The target is a DUF1120 domain-containing protein.

Target sequence: MRNIMMASVILSLANSSYAAGSIPLKVEGKILTASCTPTFSNGGVIDYGNIVASTLNPTSATKLETKNITLTINCVSPTKVGFSSNDDRQDSDAALYNINVDPAYNFGLGKTATGVNIGSYAVQLNNSAVTADGVNANLIYIQKDNFSNPDRSWTDCGGFYAQSLQQDNWRIMTVGTGLDPIAFTTAEFPMGVTAGIQATDTLGLIDNTPIDGQLTFSLIYL

Starting minibinder sequence: MTVKTAKKEIDEALKKAKELLKKPKSKEVKKETFELMKKELFLLFFLHFNAPGDDFQDIVQTVHKLDRALRKKFGIGSNLDHAKILEEARN

In silico complex, binder last:
Amino acid sequence: MRNIMMASVILSLANSSYAAGSIPLKVEGKILTASCTPTFSNGGVIDYGNIVASTLNPTSATKLETKNITLTINCVSPTKVGFSSNDDRQDSDAALYNINVDPAYNFGLGKTATGVNIGSYAVQLNNSAVTADGVNANLIYIQKDNFSNPDRSWTDCGGFYAQSLQQDNWRIMTVGTGLDPIAFTTAEFPMGVTAGIQATDTLGLIDNTPIDGQLTFSLIYL
Amino acid sequence: MTVKTAKKEIDEALKKAKELLKKPKSKEVKKETFELMKKELFLLFFLHFNAPGDDFQDIVQTVHKLDRALRKKFGIGSNLDHAKILEEARN
Repeated sequence: MRNIMMASVILSLANSSYAAGSIPLKVEGKILTASCTPTFSNGGVIDYGNIVASTLNPTSATKLETKNITLTINCVSPTKVGFSSNDDRQDSDAALYNINVDPAYNFGLGKTATGVNIGSYAVQLNNSAVTADGVNANLIYIQKDNFSNPDRSWTDCGGFYAQSLQQDNWRIMTVGTGLDPIAFTTAEFPMGVTAGIQATDTLGLIDNTPIDGQLTFSLIYL
Repeated sequence: MTVKTAKKEIDEALKKAKELLKKPKSKEVKKETFELMKKELFLLFFLHFNAPGDDFQDIVQTVHKLDRALRKKFGIGSNLDHAKILEEARN
């Protein structure tokens, strides 16, 4: 029994006859696939709860209360990064005038069981509440088609539509000193979501109908 | 410009949008479509500011539907500055 274990140790030693003491050098590290991570407060969900159909306007759109959500971008090191948004329910956008006169700022809420568009919502950032690394920072944007321009310039988000998300990733938003994008480790983007529901005579509700809006936010490294 | 004139002009613009959707792709039709979209947006903001008690829901829905179709057909992206056009219509 002990001789068998000694033979096993001897075989190990025989394999090491070229080196009287050897030690490994290890090279380790991590290749990160993203330098920044976006997260939303409340798990990324705006929930209007149960809306009793009799509280909705039968002949015109009903504007719902504004609900708040915060986008936080966390980076492993100071990074210049912005974001854009795409409407995953764009074909269901009812283009409600009482939400926005300009349909480029409206997003879809899904369809009824009979294929009628339920409504629209808008998402508005609050420039005065945007922070980078714990201090207020200026919210700025550029249009996607201008981003590739070598002479590109950013625009101040100093008005209702200038602070709003646009369809089709058209608007890239970030924080800056004046109109110049800055690097940050953490930035916070408070947002207000306001939905509207089409007139119930238009909807023709026959059963419980879910509201189904979805945006995809994408990070844009600057 | 008056509210009555703006209502007439946006109705004419929507009619033109339907005509443009029937045209073959070309650089000239794309440019014409882009200028029409600028005009439509200006008129919507003008009506918004100058006729705030009126209901433009049907007009806005028609603009949205036609503009989505035109953008898809003619490859028109984000180079229209909606916020700038709003500022121009406010004055």

All structures and binding effects here are model predictions, so experiments might show something different.

## Candidate 1: position 64

Is predicted binding enhanced by tyrosine in place of the binder's His64? Yes, it is enhanced. The histidine, on helix 3, rests against the target's Ala95 and Pro103. Tyrosine keeps both contacts and also reaches the target's Asp93, which suggests that the longer aromatic side chain fills this site better. The edit is kept, and this candidate becomes the incumbent, the best design so far and the base for further edits.

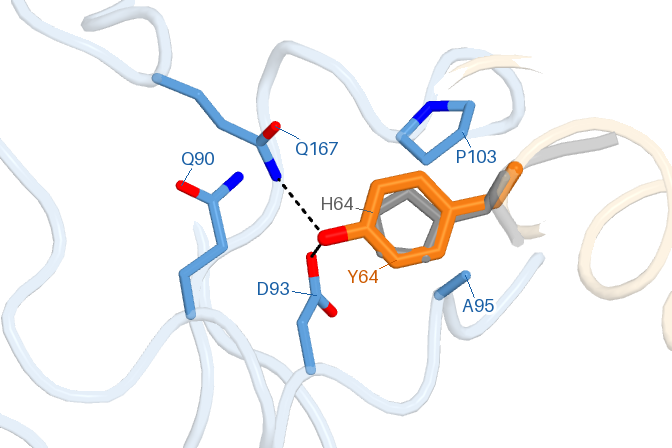
Tyrosine (orange) in place of the binder's His64 (gray), with target residues Gln90, Asp93, Ala95, Pro103 and Gln167 in blue. Only one of the repeated predictions is pictured each time, with dashes for its possible hydrogen bonds; the text goes by what most predictions agree on, which may be fewer bonds.

## Candidate 2: positions 45, 64, 79 and 83

True or false: with methionine in place of Phe45, phenylalanine in place of Tyr64, glycine in place of Asn79 and aspartate in place of Ala83, the binder roughly matches the incumbent? False; it is predicted to bind far worse.

Phe64 keeps tyrosine's packing partners, and Asp83 gains hydrogen bonds to the target backbone. However, Met45 trades the target's Asp102 for Tyr161, and Gly79 lets go of the target's Asp145. Any of these edits could contribute to the decline.

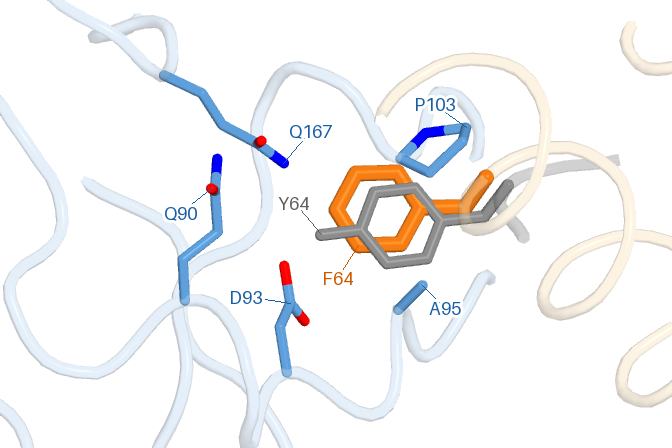
Phenylalanine in place of the binder's Tyr64, near the target's Asp93, Ala95 and Pro103.

## Candidate 3: positions 45 and 78

Does the binder lose affinity with alanine in place of Phe45 and proline in place of Ser78? Yes, computed affinity is lost.

Removing the ring from helix 2 ends its packing against the target's Val101 and Asp102. In the binder's loop, proline gives up serine's hydrogen bonds to the target's Gln143, Lys144 and Asp145, settling against Ala104, Gln166 and Trp170. The binder also shifts on the target, making the cause hard to place.

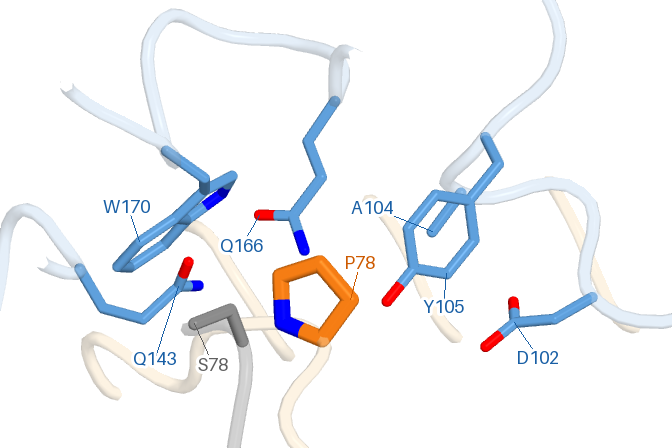
Proline in place of Ser78, with the old binder overlaid on the new pose near the target's Ala104, Gln143, Gln166 and Trp170.

## Candidate 4: position 78

If you tried threonine in place of the binder's Ser78, what would you anticipate? The prediction is a decline in binding.

Threonine retains the contacts with the target's Gln143, Asp145 and Trp170, but drops the hydrogen bond to the backbone of Lys144. Its extra methyl group may keep the hydroxyl from sitting as serine's does.

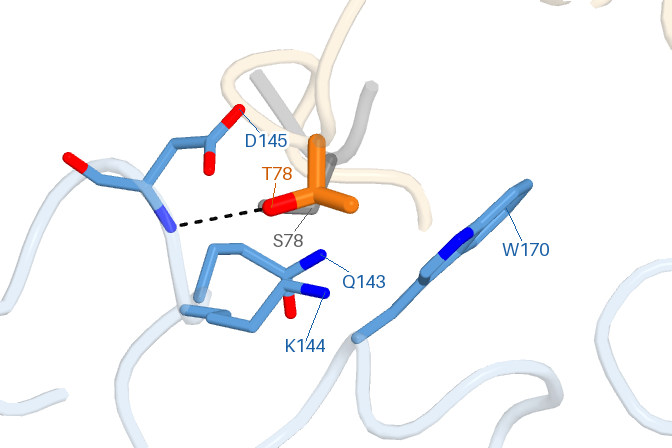
Threonine in place of the binder's Ser78, beside the target's Gln143, Lys144, Asp145 and Trp170.

## Candidate 5: positions 44, 57, 60 and 86

Does it help or hurt to give the binder serine in place of Leu44, tryptophan in place of Gln57, isoleucine in place of Val60 and methionine in place of Leu86? It hurts predicted binding badly.

This candidate cannot be placed reliably on the target, so its contacts are unknown. In the incumbent, Gln57 hydrogen-bonds to the target backbone at Ala95 and Tyr97, with the binder's Val60 packed alongside. Bulky tryptophan seems unlikely to reproduce those bonds, though the other edits may share the blame.

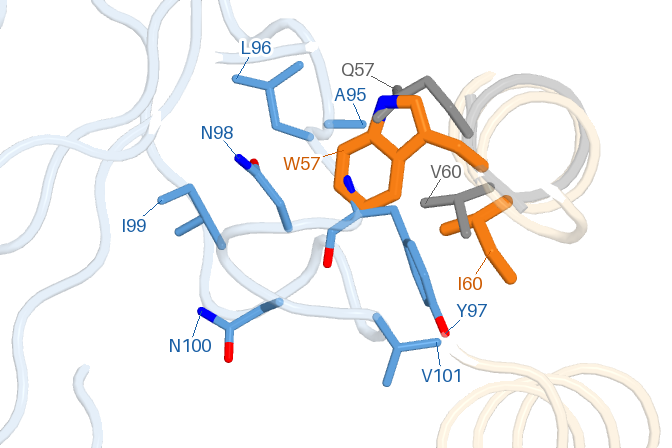
Tryptophan in place of the binder's Gln57 and isoleucine in place of Val60, overlaid on the earlier pose near the target's Ala95, Leu96 and Tyr97.

## Candidate 6: positions 41, 48, 56 and 81

Would a binder with alanine in place of Leu41, methionine in place of His48, isoleucine in place of Phe56 and glutamine in place of Asp81 outcompete the incumbent? No, it is predicted to lose by a wide margin.

Ala41 falls short of the target's Asp102, and Gln81 loses the hydrogen bond to the target's Tyr141. Met48 and Ile56 both touch the target's Tyr97, but without histidine's hydrogen bond. The pose shifts too, and these losses plausibly add up.

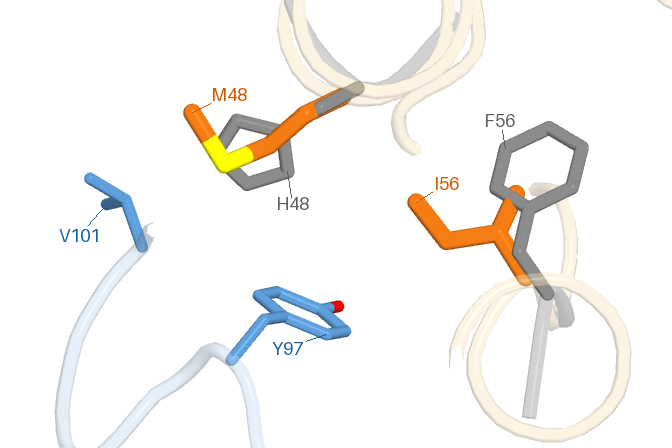
Methionine in place of His48 and isoleucine in place of Phe56, with the old binder overlaid on the new pose near the target's Tyr97 and Val101.

## Candidate 7: positions 68 and 83

Is modelled binding enhanced by leucine in place of the binder's Arg68 and aspartate in place of Ala83? No, it is greatly diminished.

Leucine still leans on the target's Gln90 but cannot supply arginine's hydrogen bonds to Gln90 and Gln167 or its salt bridge with Asp168. The binder's Ser78 also loses some hydrogen bonding. Asp83 bonds to the target backbone from Phe160 to Ala162, apparently without making up the difference.

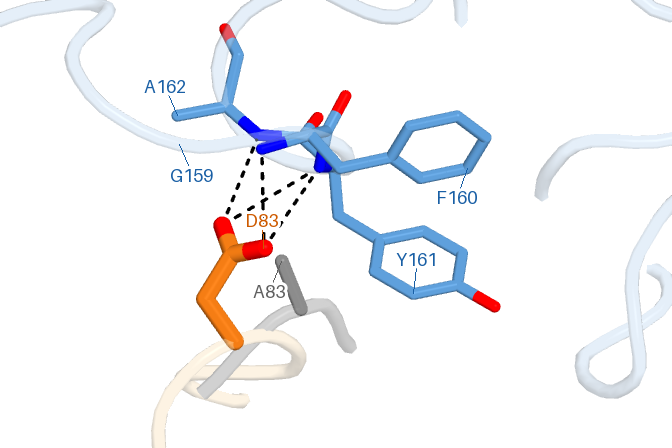
Aspartate in place of Ala83, with the old binder overlaid on the new pose beside the target's Gly159, Phe160, Tyr161 and Ala162.

## Candidate 8: positions 48 and 83

True or false: arginine in place of His48 and isoleucine in place of Ala83 leave the binder about level with the incumbent? False; predicted binding is far worse.

On helix 2, the longer arginine stays against the target's Val101 but hydrogen-bonds to Tyr161 instead of Tyr97. On helix 4, alanine touches the target's Ala162, whereas isoleucine finds no stable partner. A branched hydrocarbon may suit that spot poorly, although neither edit is tested alone.

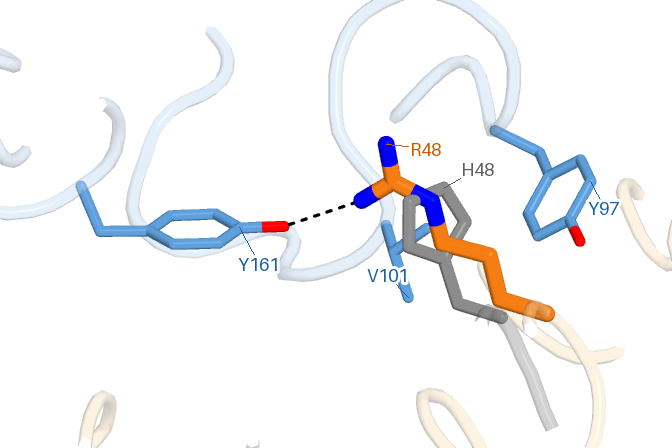
Arginine in place of the binder's His48, with the target's Tyr97, Val101 and Tyr161.

## Candidate 9: positions 56, 78, 82 and 83

Does the binder lose affinity with isoleucine in place of Phe56, proline in place of both Ser78 and His82, and aspartate in place of Ala83? No, it gains predicted affinity and becomes the incumbent, carrying all four edits forward.

Ile56 stays against the target's Tyr97. Pro78 nestles against the target's Ala104, Gln166 and Trp170, and Pro82 against its Tyr105 and Tyr161. Asp83 bonds to the target backbone at Phe160, Tyr161 and Ala162, a natural job for a carboxylate. Three of these edits also appear in losing candidates, so context seems to matter. Perhaps the prolines stiffen the loop and the start of helix 4 in a shape that suits the aspartate.

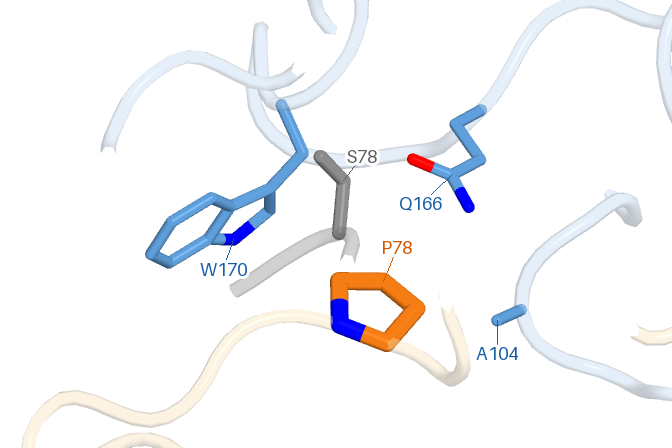
Proline in place of Ser78, with the old binder overlaid on the new pose beside the target's Ala104, Gln166 and Trp170.

## Candidate 10: positions 45, 61, 64 and 83

What would you anticipate from a binder with tyrosine in place of Phe45, lysine in place of Gln61, phenylalanine in place of Tyr64 and alanine in place of Asp83? Binding is predicted to decline.

Tyr45 keeps the same packing partners, while Lys61 swaps a hydrogen bond to the target's Ala94 for one to Gln198. Lacking a hydroxyl, Phe64 loses hydrogen bonds to the target's Gln90, Asp93 and Gln167, and Ala83 loses aspartate's hold on the target backbone. Those last two changes are the likeliest causes.

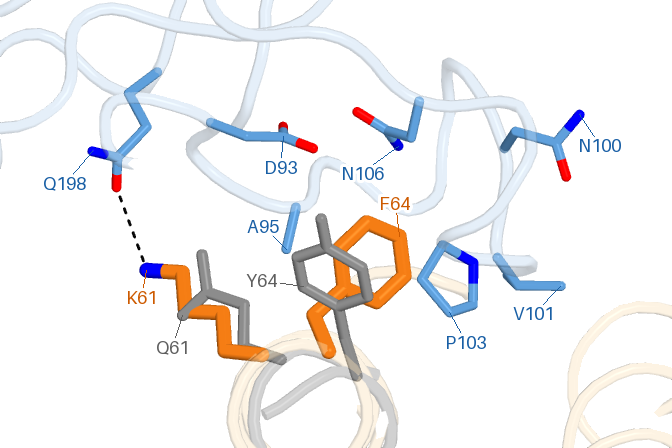
Phenylalanine in place of the binder's Tyr64 and lysine in place of Gln61, near the target's Asp93, Ala95, Pro103 and Gln198.

## Candidate 11: positions 41 and 56

Does phenylalanine in place of the binder's Leu41, with threonine in place of Ile56, help or hurt? It hurts computed binding severely.

Phe41 meets the target's Asp102, as leucine does. The smaller, more polar Thr56 only grazes the target's Tyr97, and the binder's Gln57 stops packing there too. Uncovering that aromatic ring could explain the drop, though the added bulk at binder position 41 may also count.

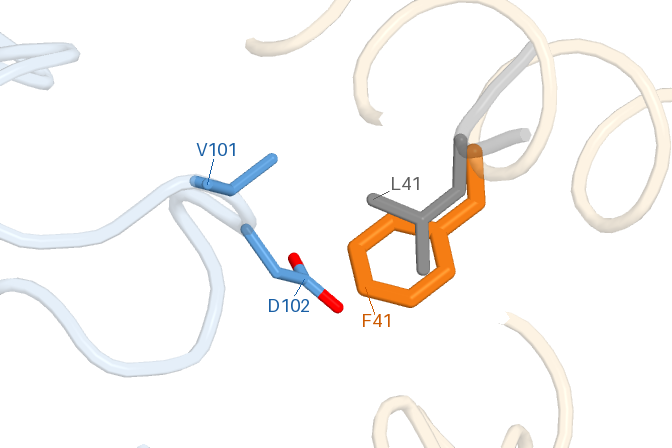
Phenylalanine in place of the binder's Leu41, next to the target's Val101 and Asp102.

## Candidate 12: positions 55, 57, 68 and 77

Would a binder with glutamine in place of Asp55, leucine in place of Gln57, glutamate in place of Arg68 and serine in place of Gly77 outcompete the incumbent? No, it is expected to lose heavily.

No trustworthy pose emerges, so the clues come from the incumbent, where Asp55 and Gly77 only brush the target. Leucine's side chain cannot make Gln57's hydrogen bonds, and glutamate would put a negative charge where arginine pairs with the target's Asp168. Either could be costly.

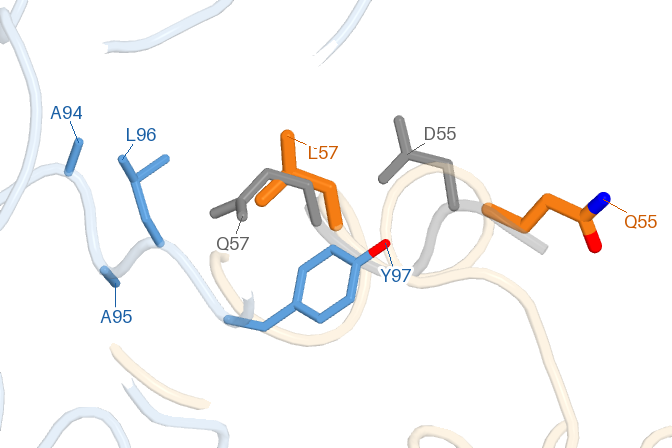
Leucine in place of the binder's Gln57 and glutamine in place of Asp55, overlaid on the earlier pose beside the target's Ala94, Ala95, Leu96 and Tyr97.

## Candidate 13: positions 68 and 80

Is predicted binding enhanced by leucine in place of the binder's Arg68 and proline in place of Leu80? Yes, and both edits pass into the new incumbent.

Leu80 hardly reaches the target's Tyr105, whereas Pro80 rests on the target's Gln143 and uses its backbone to hydrogen-bond with Tyr141 and Arg171. Leu68 again sacrifices arginine's polar contacts, but now the binder's Lys72 steps in, bonding to the target's Gln90 and forming a salt bridge with Asp168. That handover and the new loop contacts may explain the contrast with candidate 7.

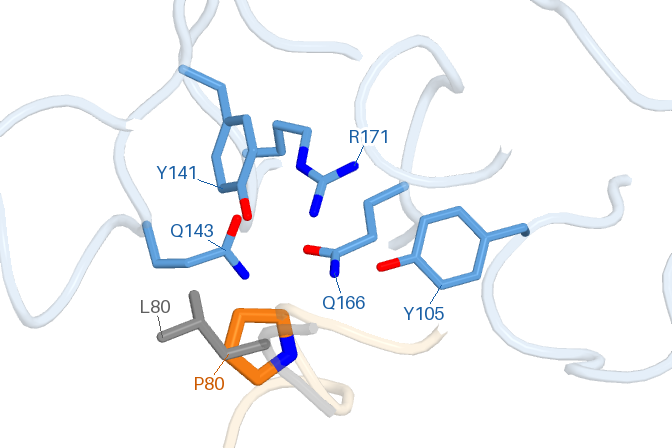
Proline in place of the binder's Leu80, among the target's Tyr105, Tyr141, Gln143 and Arg171.

## Candidate 14: positions 41, 60, 71 and 77

True or false: a binder with alanine in place of Leu41, isoleucine in place of Val60, lysine in place of Arg71 and serine in place of Gly77 ties with the incumbent? False; its modelled binding is worse.

Lys71 preserves the salt bridge with the target's Asp168, and Ser77 adds a hydrogen bond to its Gln143. But Ala41 nearly loses the target's Asp102, and Ile60 exchanges the target's Pro103 for Ala95. The binder's His48 and Ile56 also come away from the target's Tyr97, so lost packing may outweigh the gains.

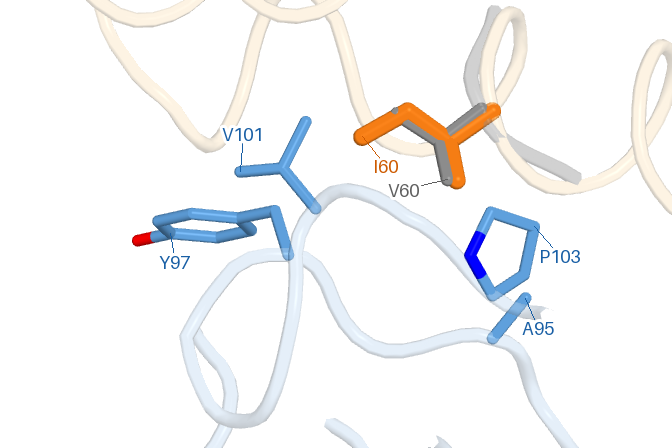
Isoleucine in place of the binder's Val60, with the target's Ala95, Tyr97, Val101 and Pro103.

## Candidate 15: position 78

Does the binder lose affinity with glutamine in place of Pro78? Yes, predicted affinity falls.

Proline fits against the target's Ala104, Gln166 and Trp170, while glutamine merely skims Gln143. The binder's Arg71 also loses its links to the target's Gln167 and Asp168. This lone edit suggests that the compact, rigid ring both fills the site and helps position other binder residues.

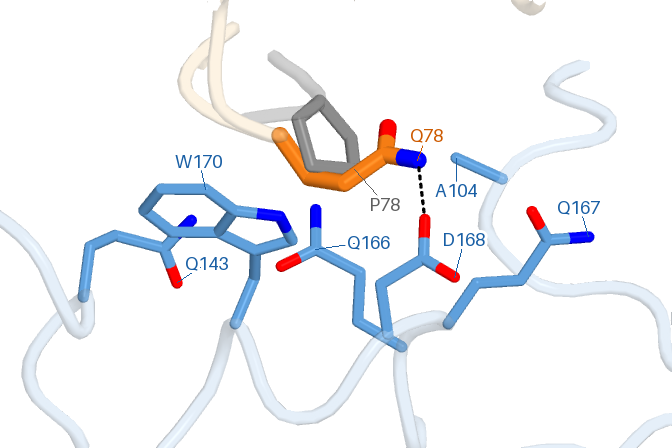
Glutamine in place of the binder's Pro78, near the target's Ala104, Gln143, Gln166 and Trp170.

## Candidate 16: positions 57 and 71

If you tried phenylalanine in place of the binder's Gln57 and threonine in place of Arg71, what would you anticipate? A steep decline in binding is predicted.

Phe57 still touches the target's Leu96 but cannot hydrogen-bond to the backbone of Ala94, Ala95 and Tyr97. Short, neutral Thr71 loses the target's Gln167 and Asp168. Helix 3 thus gives up polar anchors at both ends, which probably accounts for the result.

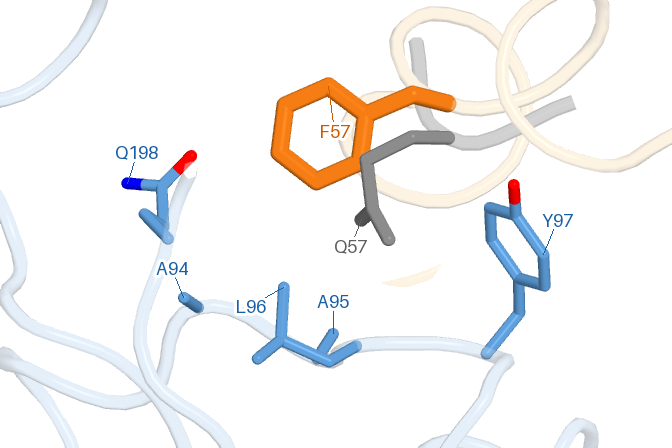
Phenylalanine in place of the binder's Gln57, beside the target's Ala94, Ala95, Leu96 and Tyr97.

## Candidate 17: position 61

Does leucine in place of the binder's Gln61 help or hurt? Neither; predicted binding is about the same, and the incumbent stays.

Glutamine, on helix 3, hydrogen-bonds to the backbone of the target's Ala94, while leucine makes only glancing contact with Ala94 and Ala95. That bond appears to add little, perhaps because water can readily replace it.

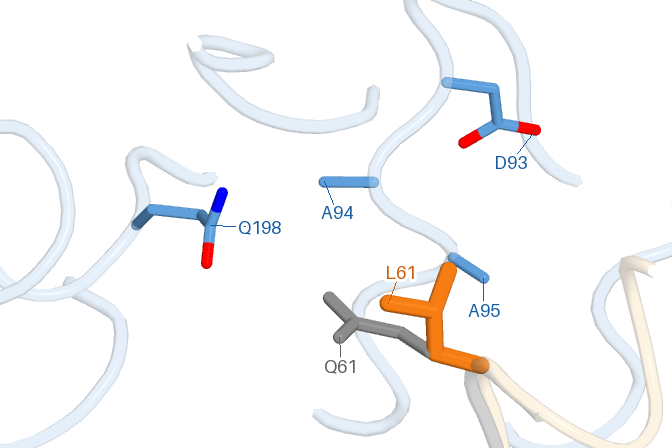
Leucine in place of the binder's Gln61, near the target's Asp93, Ala94, Ala95 and Gln198.

## What this target wants

The best design is candidate 13, predicted to bind far better than the starting binder. It carries forward Ile56, Tyr64, Leu68, Pro78, Pro80, Pro82 and Asp83.

Final sequence: MTVKTAKKEIDEALKKAKELLKKPKSKEVKKETFELMKKELFLLFFLHFNAPGDDIQDIVQTVYKLDLALRKKFGIGPNPDPDKILEEARN

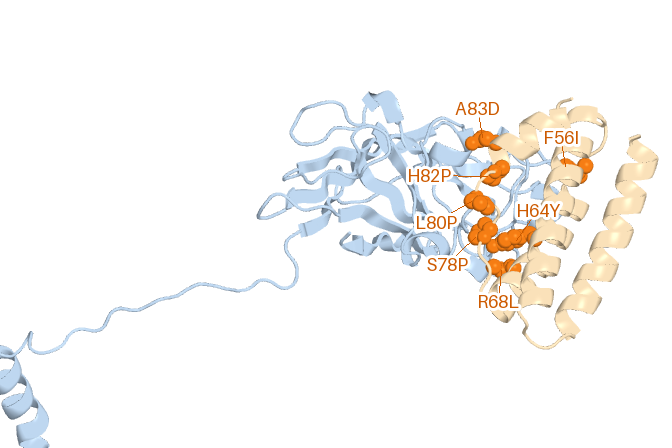
The final complex, with the target in pale blue, the binder in pale orange and side chains that differ from the start as orange spheres.

On binder helix 3, the predictions favor glutamine at 57 to bond with the target backbone, tyrosine at 64 to combine packing with hydrogen bonding, and positive charges at 71 and 72 facing the target's Asp168. They also favor keeping the target's Tyr97 and its stretch from Val101 to Pro103 covered, here by the binder's Leu41, Phe45, His48, Ile56 and Val60.

Further along the binder, they favor prolines at 78, 80 and 82 beside the target's aromatic residues, with aspartate at 83 meeting the target backbone from Phe160 to Ala162. Among the retained edits, only Tyr64 and Pro78 have support from single-edit comparisons; the rest succeed in combination.

Binder position 61 tolerates leucine. Elsewhere the predictions, mostly from grouped edits, argue against hydrophobic replacements at 57, alanine at 41 or 45, a small polar residue at 56, removing the hydroxyl at 64, glutamine at 78, and taking a positive partner from the target's Asp168 without supplying another.